Designing a helical minibinder for a plant cytochrome c oxidase subunit

This site poses the problem of covering aromatic rings while accommodating the charged and polar groups beside them, which lose contact with water when a partner arrives. It belongs to a cytochrome c oxidase subunit from Pentapetalae, and the binder is a helical protein of 74 residues.

Target sequence: MDEIELKTAPADFRFPTTNQTRHCFTRYIEFHRCLTAKGEESGECERFAKYYRALCPGEWVDKWNEQRENGTFPGPL

Starting binder: SKEARERRSIEFMVGQAAADVREDRRDPGVPLYDLEISLALIQSLEPMAAKSPALQRQLRRMRRQVRALIRAKQ

Predicted starting complex, target first:
Amino acid sequence: MDEIELKTAPADFRFPTTNQTRHCFTRYIEFHRCLTAKGEESGECERFAKYYRALCPGEWVDKWNEQRENGTFPGPL
Amino acid sequence: SKEARERRSIEFMVGQAAADVREDRRDPGVPLYDLEISLALIQSLEPMAAKSPALQRQLRRMRRQVRALIRAKQ
């Protein structure tokens, strides 16, 4: 009688030594790369947004969003 | 205070990035893409730590270390 905890987040809980911060940042970048490739109104990118929202503290996302708005975000977008 | 909470959050982020760098220096199998992500993360933190000369020095050292690892793989 095993119930699976519902999470909208990472697929790789089983990997040892996985760095959650680097994983979170990777997913954040992947979402924004998707928007660049497919346009902001594409529904396809929303799935990637669910990944980083489950991994990243909102405070960090807010700081990165601010950097993107100011043109100072260093990630490979 | 709000400022103190923000400072602690930045210190936590820097600490996590530093742990990544320590692991990467000990693991020759780390993918190049992961090193590039670590470099970008470090660069995003530098302006966030502008009020802390100690964190700025640590971040610059970490950036040099990651760049050296990237160069070694190319």
């Amino acid at each position: 009688m095993d119930e699976i905890e519902l999470k909208t987040a990472p697929a790789d809980f089983r990997f040892p030594t996985t760095n959650q911060t680097r994983h979170c940042f990777t997913r954040y970048i992947e979402f924004h790369r998707c928007l660049t490739a497919k346009g902001e109104e594409s529904g396809e990118c929303e799935r990637f947004a669910k990944y980083y929202r489950a991994l990243c503290p909102g405070e960090w996302v807010d700081k990165w969003n601010e950097q993107r708005e100011n043109g100072t975000f260093p990630g490979p977008l | 205070s709000k400022e103190a909470r923000e400072r602690r959050s930045i210190e936590f982020m820097v600490g996590q990035a530093a742990a990544d760098v320590r692991e990467d220096r000990r693991d020759p199998g780390v993918p190049l893409y992961d090193l590039e992500i670590s470099l970008a993360l470090i660069q995003s933190l530098e302006p966030m730590a502008a009020k802390s000369p100690a964190l700025q020095r640590q971040l610059r050292r970490m950036r040099r270390q990651v760049r050296a690892l990237i160069r070694a793989k190319q």

Every structure and every effect on binding described here comes from computational prediction, and none is measured. Substitutions are always in the binder, and each design is built from and compared with the current lead, initially the starting binder.

1. Q: What does I10A+D20L+S38F+S44T do? A: It is expected to reduce affinity, so the starting binder remains the current lead. Binder L20 lies against target T18 and R22 but lacks the aspartate's hydrogen bond to target N19, and binder F38 gives up the serine's hydrogen bond to target R22. Binder T44 preserves the bonds to target W64 and Q67 and adds contact with target F25 and F73, while position 10 stays out of the interface. The lost polar bonds may outweigh the added packing, though no substitution is tested alone.

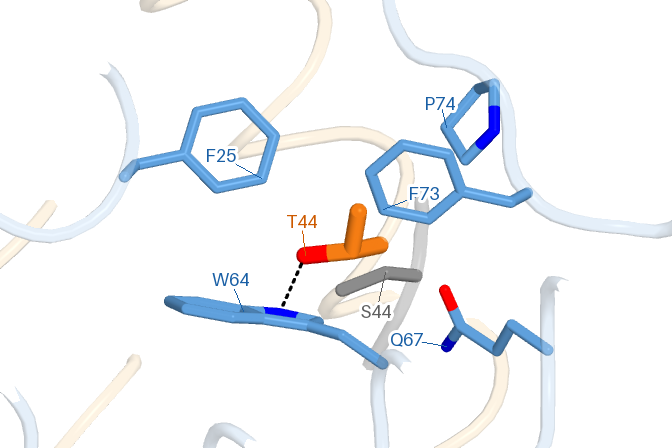
S44T is shown with the old side chain in gray, the new one in orange, and target F25, W64, Q67, F73 and P74 in blue. Dashes in these pictures mark polar contacts in a single prediction; the text goes by what most predictions agree on, which may be fewer bonds.

2. Q: How does M13F+D34N+I37Y+S44Y fare? A: This design is expected to reduce affinity greatly and is dropped. In the current lead, binder M13 rests against target W60 and W64, binder D34 and I37 meet target R22, and binder S44 hydrogen-bonds to target W64 and Q67. The variant cannot be placed reliably, so its contacts are unknown. The new aromatic rings may be too bulky for these positions.

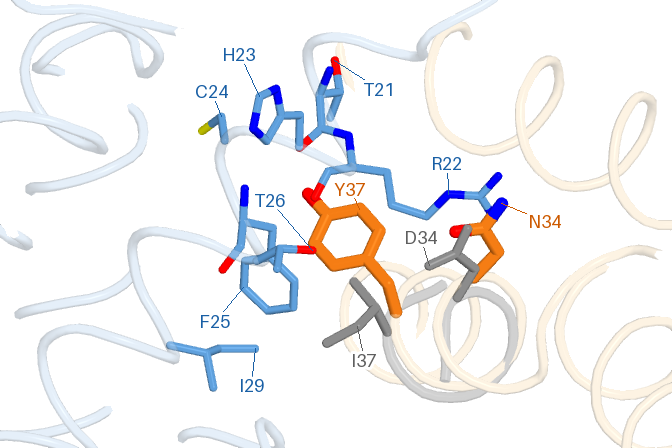
I37Y and D34N are overlaid on the earlier pose, near target R22, F25, T26 and I29.

3. Q: What follows from E6V+Q16L+L41M+M48Y? A: A large reduction in affinity is expected, and the current lead stands. The set removes binder E6's salt bridge to target K63 and alters binder Q16, L41 and M48, which touch target T21, F25 and K63, respectively. No dependable arrangement of the complex emerges, and the loss cannot be assigned to any one substitution.

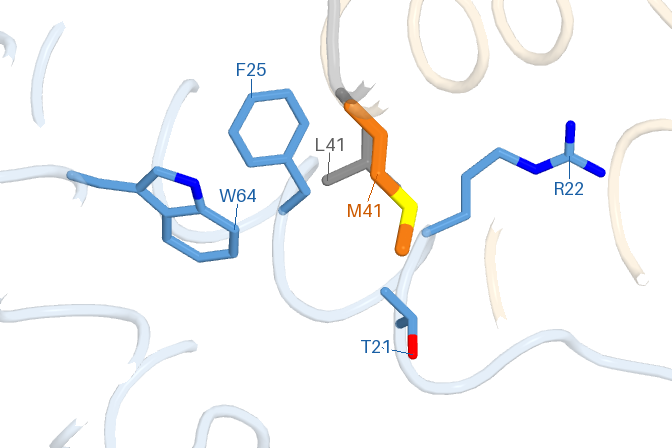
L41M is overlaid on the earlier pose, among target T21, R22, F25 and W64.

4. Q: What is the effect of E6L alone? A: Affinity is expected to stay about the same, and E6 is retained. On the first helix, the leucine trades a salt bridge with target K63 for nonpolar contact with that lysine. Either this compensates or the charge pair contributes little, as is common for salt bridges exposed to water.

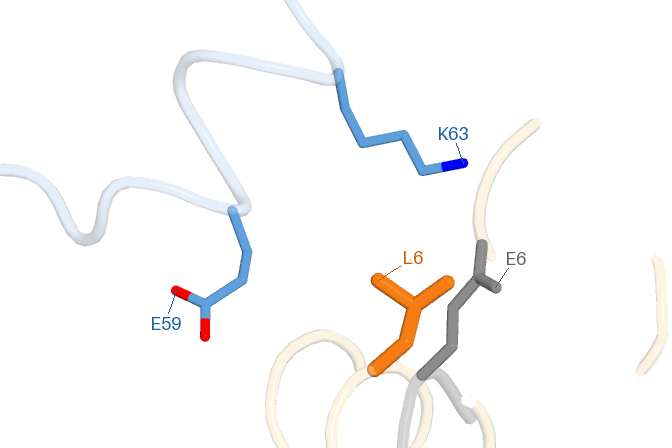
E6L is shown beside target E59 and K63.

5. Q: And E6I? A: Expected affinity is again essentially unchanged, and the substitution is not kept. Isoleucine loses the salt bridge to target K63 and makes no lasting contact in its place, which suggests that the bridge is dispensable.

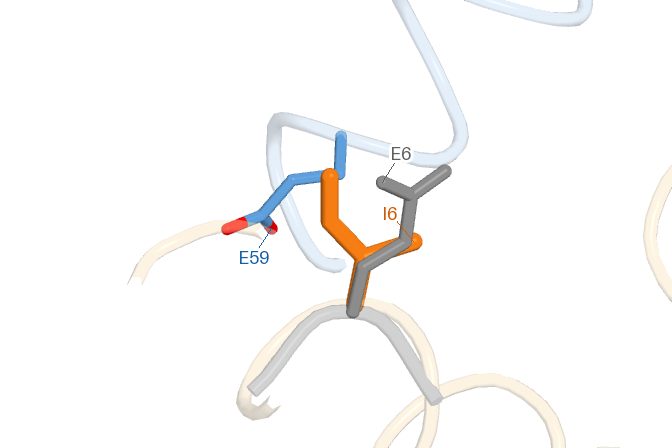
E6I is shown near target E59, with the old binder overlaid on the new pose.

6. Q: What happens with A40M, on the second helix? A: It is expected to enhance affinity, and this design becomes the current lead. Alanine reaches only target F25, whereas methionine also meets target I29 and P74. Its long, flexible side chain probably covers a hydrophobic patch that a methyl group leaves open.

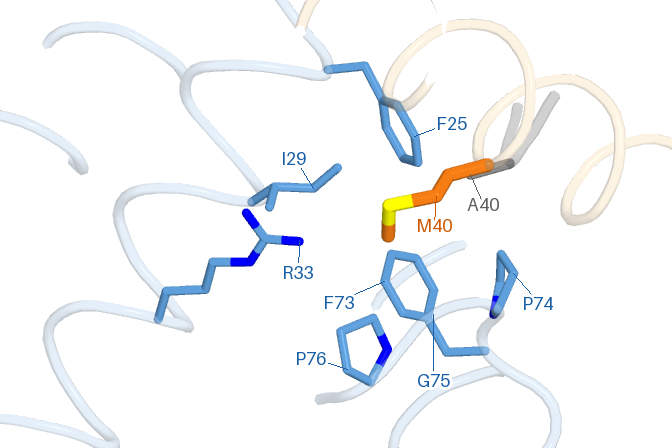
A40M is shown with target F25, I29, R33 and the loop from F73 to P76.

7. Q: How does S9Q compare with the current lead? A: No appreciable change in affinity is expected, so serine stays. Binder S9, on the first helix, hydrogen-bonds to target E59, while glutamine only brushes target E59, W60 and K63. In this setting the bond appears to matter little.

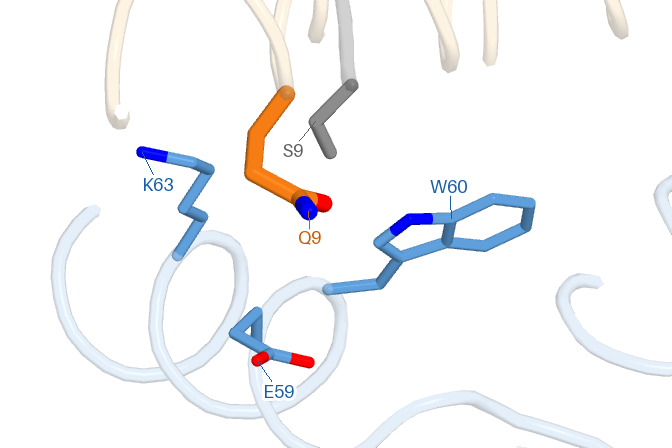
S9Q is shown beside target E59, W60 and K63.

8. Q: What does E6Q do? A: It is expected to leave affinity much as it is and is not adopted. Binder E6 pairs with target K63 but also sits near the negatively charged target E59, and the neutral glutamine merely grazes E59. Removing an attraction and a repulsion together may cancel out, consistent with the tolerance for leucine and isoleucine here.

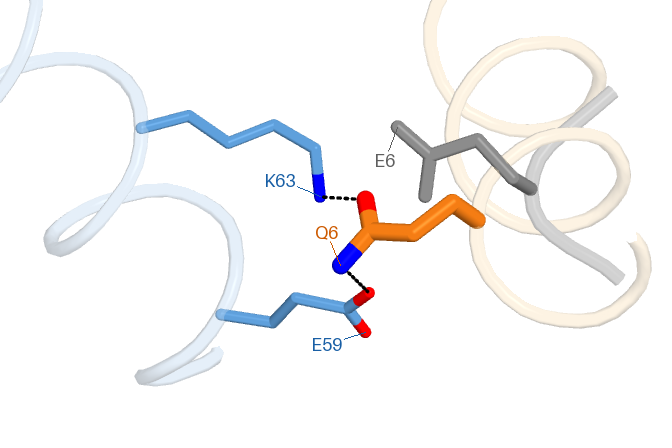
E6Q is shown with target E59 and K63.

9. Q: What comes of F12V, on the first helix? A: Expected affinity holds about level, and F12 remains. The phenylalanine lies against target W60, which the shorter valine hardly reaches. Although contact between aromatic rings can look important, this one seems to add little.

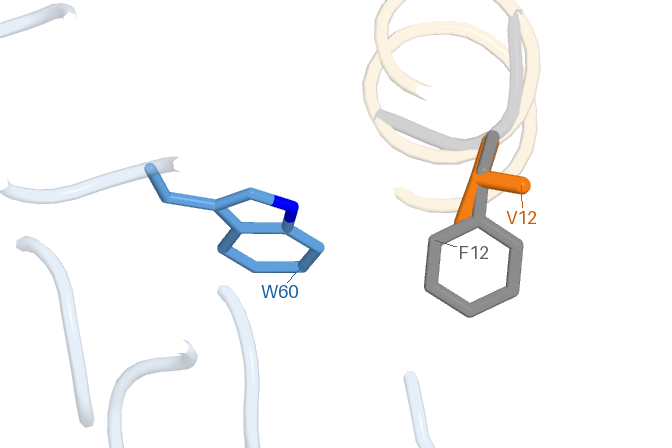
F12V is shown beside target W60, with the old binder overlaid on the new pose.

10. Q: What is the effect of R67E, on the third helix? A: The substitution is expected to enhance affinity and joins A40M in the current lead. Neither side chain makes sustained contact with the target. Elsewhere, binder M13 gains contact with target K63, and binder L41 with target W64. The charge reversal might act through overall electrostatics or the seating of the helices, but direct contacts do not explain the result.

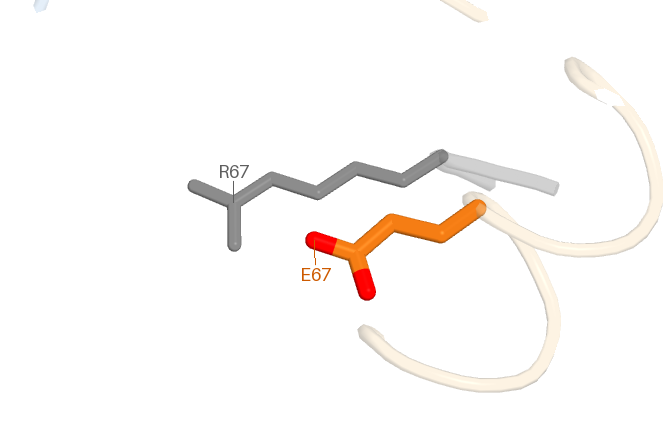
R67E is shown with no target residue near enough to draw.

11. Q: What does S9Q do with R67E present? A: Here it is expected to reduce affinity and is set aside. The hydrogen bond to target E59 again disappears. Binder Q16 gains a bond to the backbone of target T18, but binder M13, D34 and L41 lose their packing against target K63, R22 and W64, respectively. The contacts that arrived with R67E are thus undone, which may be why a previously neutral substitution now carries a cost.

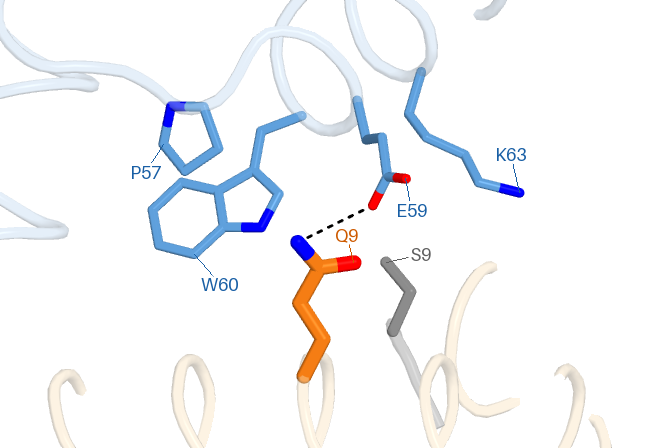
S9Q is shown near target P57, E59, W60 and K63.

12. Q: How does P47M fare? A: Affinity is expected to be similar, and the current lead keeps its proline. That second-helix residue only skims target Q67, whereas methionine settles against target T72. Binder S44 and M48 also gain interactions with target Q67, so added contacts alone do not guarantee a better prediction.

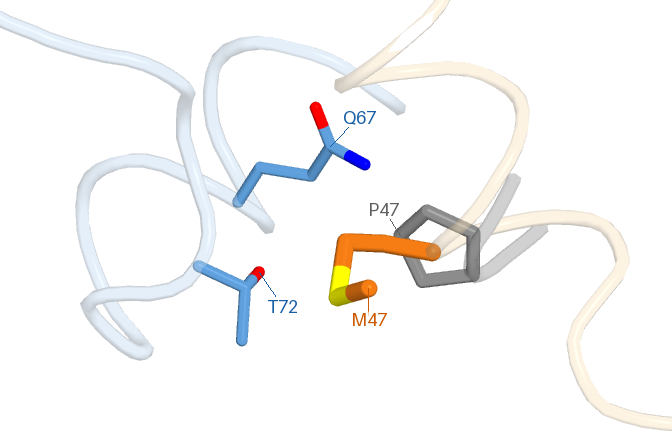
P47M is shown with target Q67 and T72.

13. Q: What results from I10V+Q16N+E23A+L41K? A: The combination is expected to reduce affinity sharply and is discarded. Binder N16 hydrogen-bonds to target T21 and meets target W60, while positions 10 and 23 have little or no contact. Binder K41 still touches target F25 but loses the leucine's contact with target W64, and binder F12, D34 and I37 lose packing too, despite some gains nearby. A charge placed against aromatic surface is a plausible cause, although L41K is not isolated.

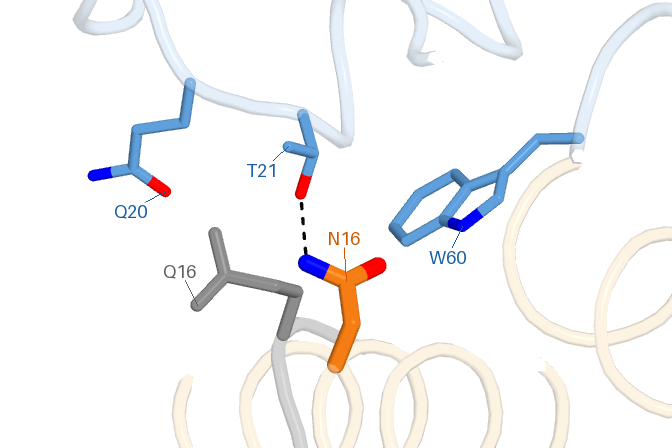
Q16N is shown beside target Q20, T21 and W60.

14. Q: What about F12Y+D20N+R26E+L41V? A: Expected affinity falls steeply, leaving the current lead in place. Binder Y12 keeps the contact with target W60 and position 26 stays clear of the target, but binder N20 loosens the contact with target R22. Binder V41 meets target T21 and F25 without reaching W64, and binder M40 loses target P74. A shorter, branched residue at 41 may shift the second helix, though the other substitutions could share responsibility.

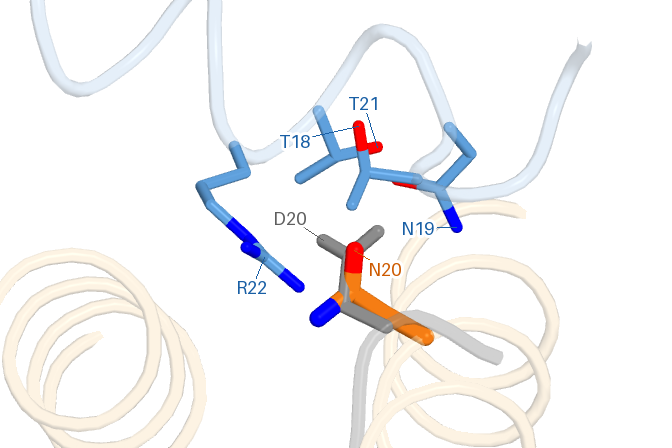
D20N is shown with target T18, N19, T21 and R22.

15. Q: What does S44Q do by itself? A: It is expected to reduce affinity greatly, so serine is kept. Binder S44 hydrogen-bonds to target W64, makes a backbone-mediated bond with target Q67 and nestles against target P74. With glutamine, the model finds no trustworthy binding arrangement. Since glutamine can also form hydrogen bonds, its extra length is the likelier problem.

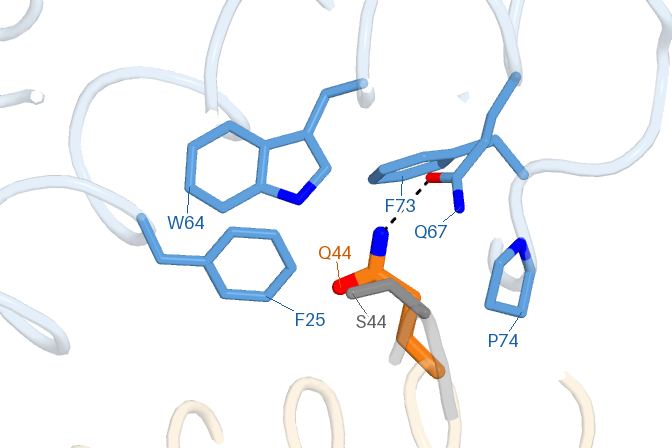
S44Q is shown among target F25, W64, Q67, F73 and P74.

16. Q: What follows from S9Q+Q16E+D24F+D34E? A: Together they are expected to enhance affinity, and all four enter the current lead. Where binder Q16 simply rests on target T21, E16 forms a hydrogen-bond network with target N19, the backbone of Q20 and T21, and the T21 side chain. Binder F24 gives up a salt bridge to target R22, while binder E34 gains one. Binder Q9 now bonds to target E59, as does binder R5, and binder M13 shifts from target K63 and W64 toward T21. The carboxylate at 16 plausibly suits the backbone amides at the start of a target helix, but the credit belongs to the set.

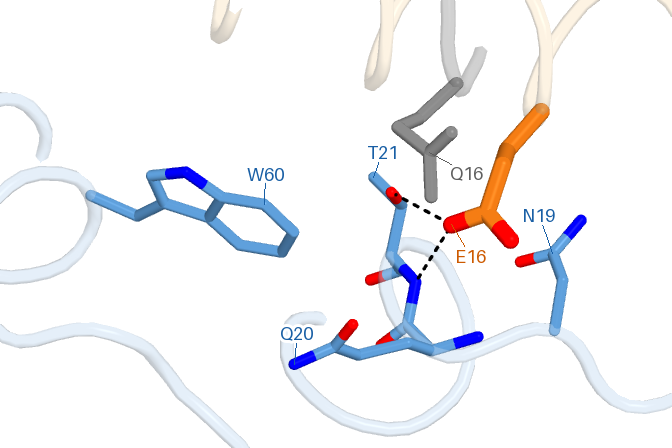
Q16E is shown beside target N19, Q20, T21 and W60.

17. Q: How does F24W compare? A: Little difference in affinity is expected, and F24 stays. Either ring makes only glancing contact with target R22, so the larger one apparently finds nothing more to cover. Binder Q9 loses its bond to target E59 without evident cost.

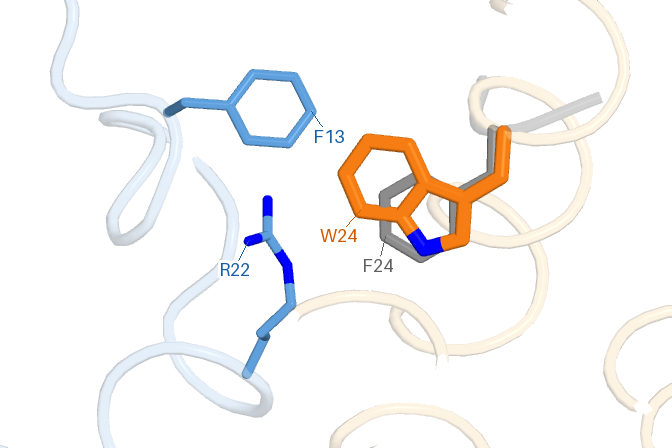
F24W is shown near target F13 and R22.

18. Q: What is the effect of S44D? A: Affinity is expected to drop severely, and the substitution is rejected. The serine's bonds to target W64 and Q67 have no known replacement, because the variant's placement is too uncertain to read. Aspartate adds bulk and a charge that is costly to bury. Together with the glutamine result, this suggests a tight space suited to a small, neutral side chain.

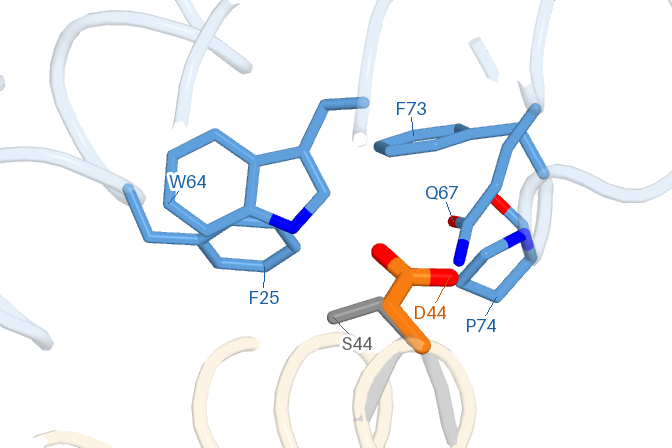
S44D is overlaid on the earlier pose, among target F25, W64, Q67, F73 and P74.

The best design overall is design 16, which carries S9Q+Q16E+D24F+D34E+A40M+R67E. These substitutions are expected to enhance affinity greatly over the starting binder, and the interface is predicted with confidence.

Final binder: SKEARERRQIEFMVGEAAADVREFRRDPGVPLYELEISLMLIQSLEPMAAKSPALQRQLRRMRRQVEALIRAKQ

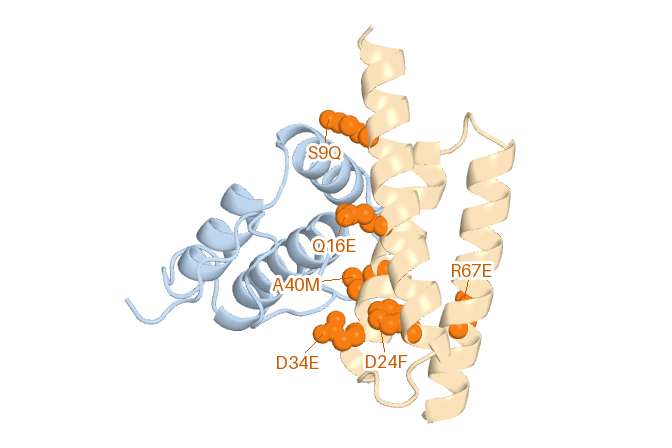
The final complex is shown with the target in pale blue, the binder in pale orange, and side chains that differ from the start as orange spheres.

For this target, the predictions favor a hydrophobic second helix with a small polar residue set into it. Binder M40 spans target F25, I29, P74 and G75, with I37 and L41 also covering F25, and binder S44 bonds to target W64 and Q67. Around this center they favor acidic groups, with binder E16 at target N19 to T21 and binder D20 and E34 at target R22, although those positions are varied only in combinations. Glutamate is also preferred to arginine at binder position 67, away from the interface. Binder M13 and M48 provide nonpolar cover for target W60 and W64, while binder positions 6, 12 and 47 tolerate the single substitutions tried, and the effect of glutamine at 9 depends on its setting.

The predictions argue most clearly against a long or charged side chain at binder position 44. They also counsel keeping L41, since every design that replaces it fares far worse, though always alongside other substitutions.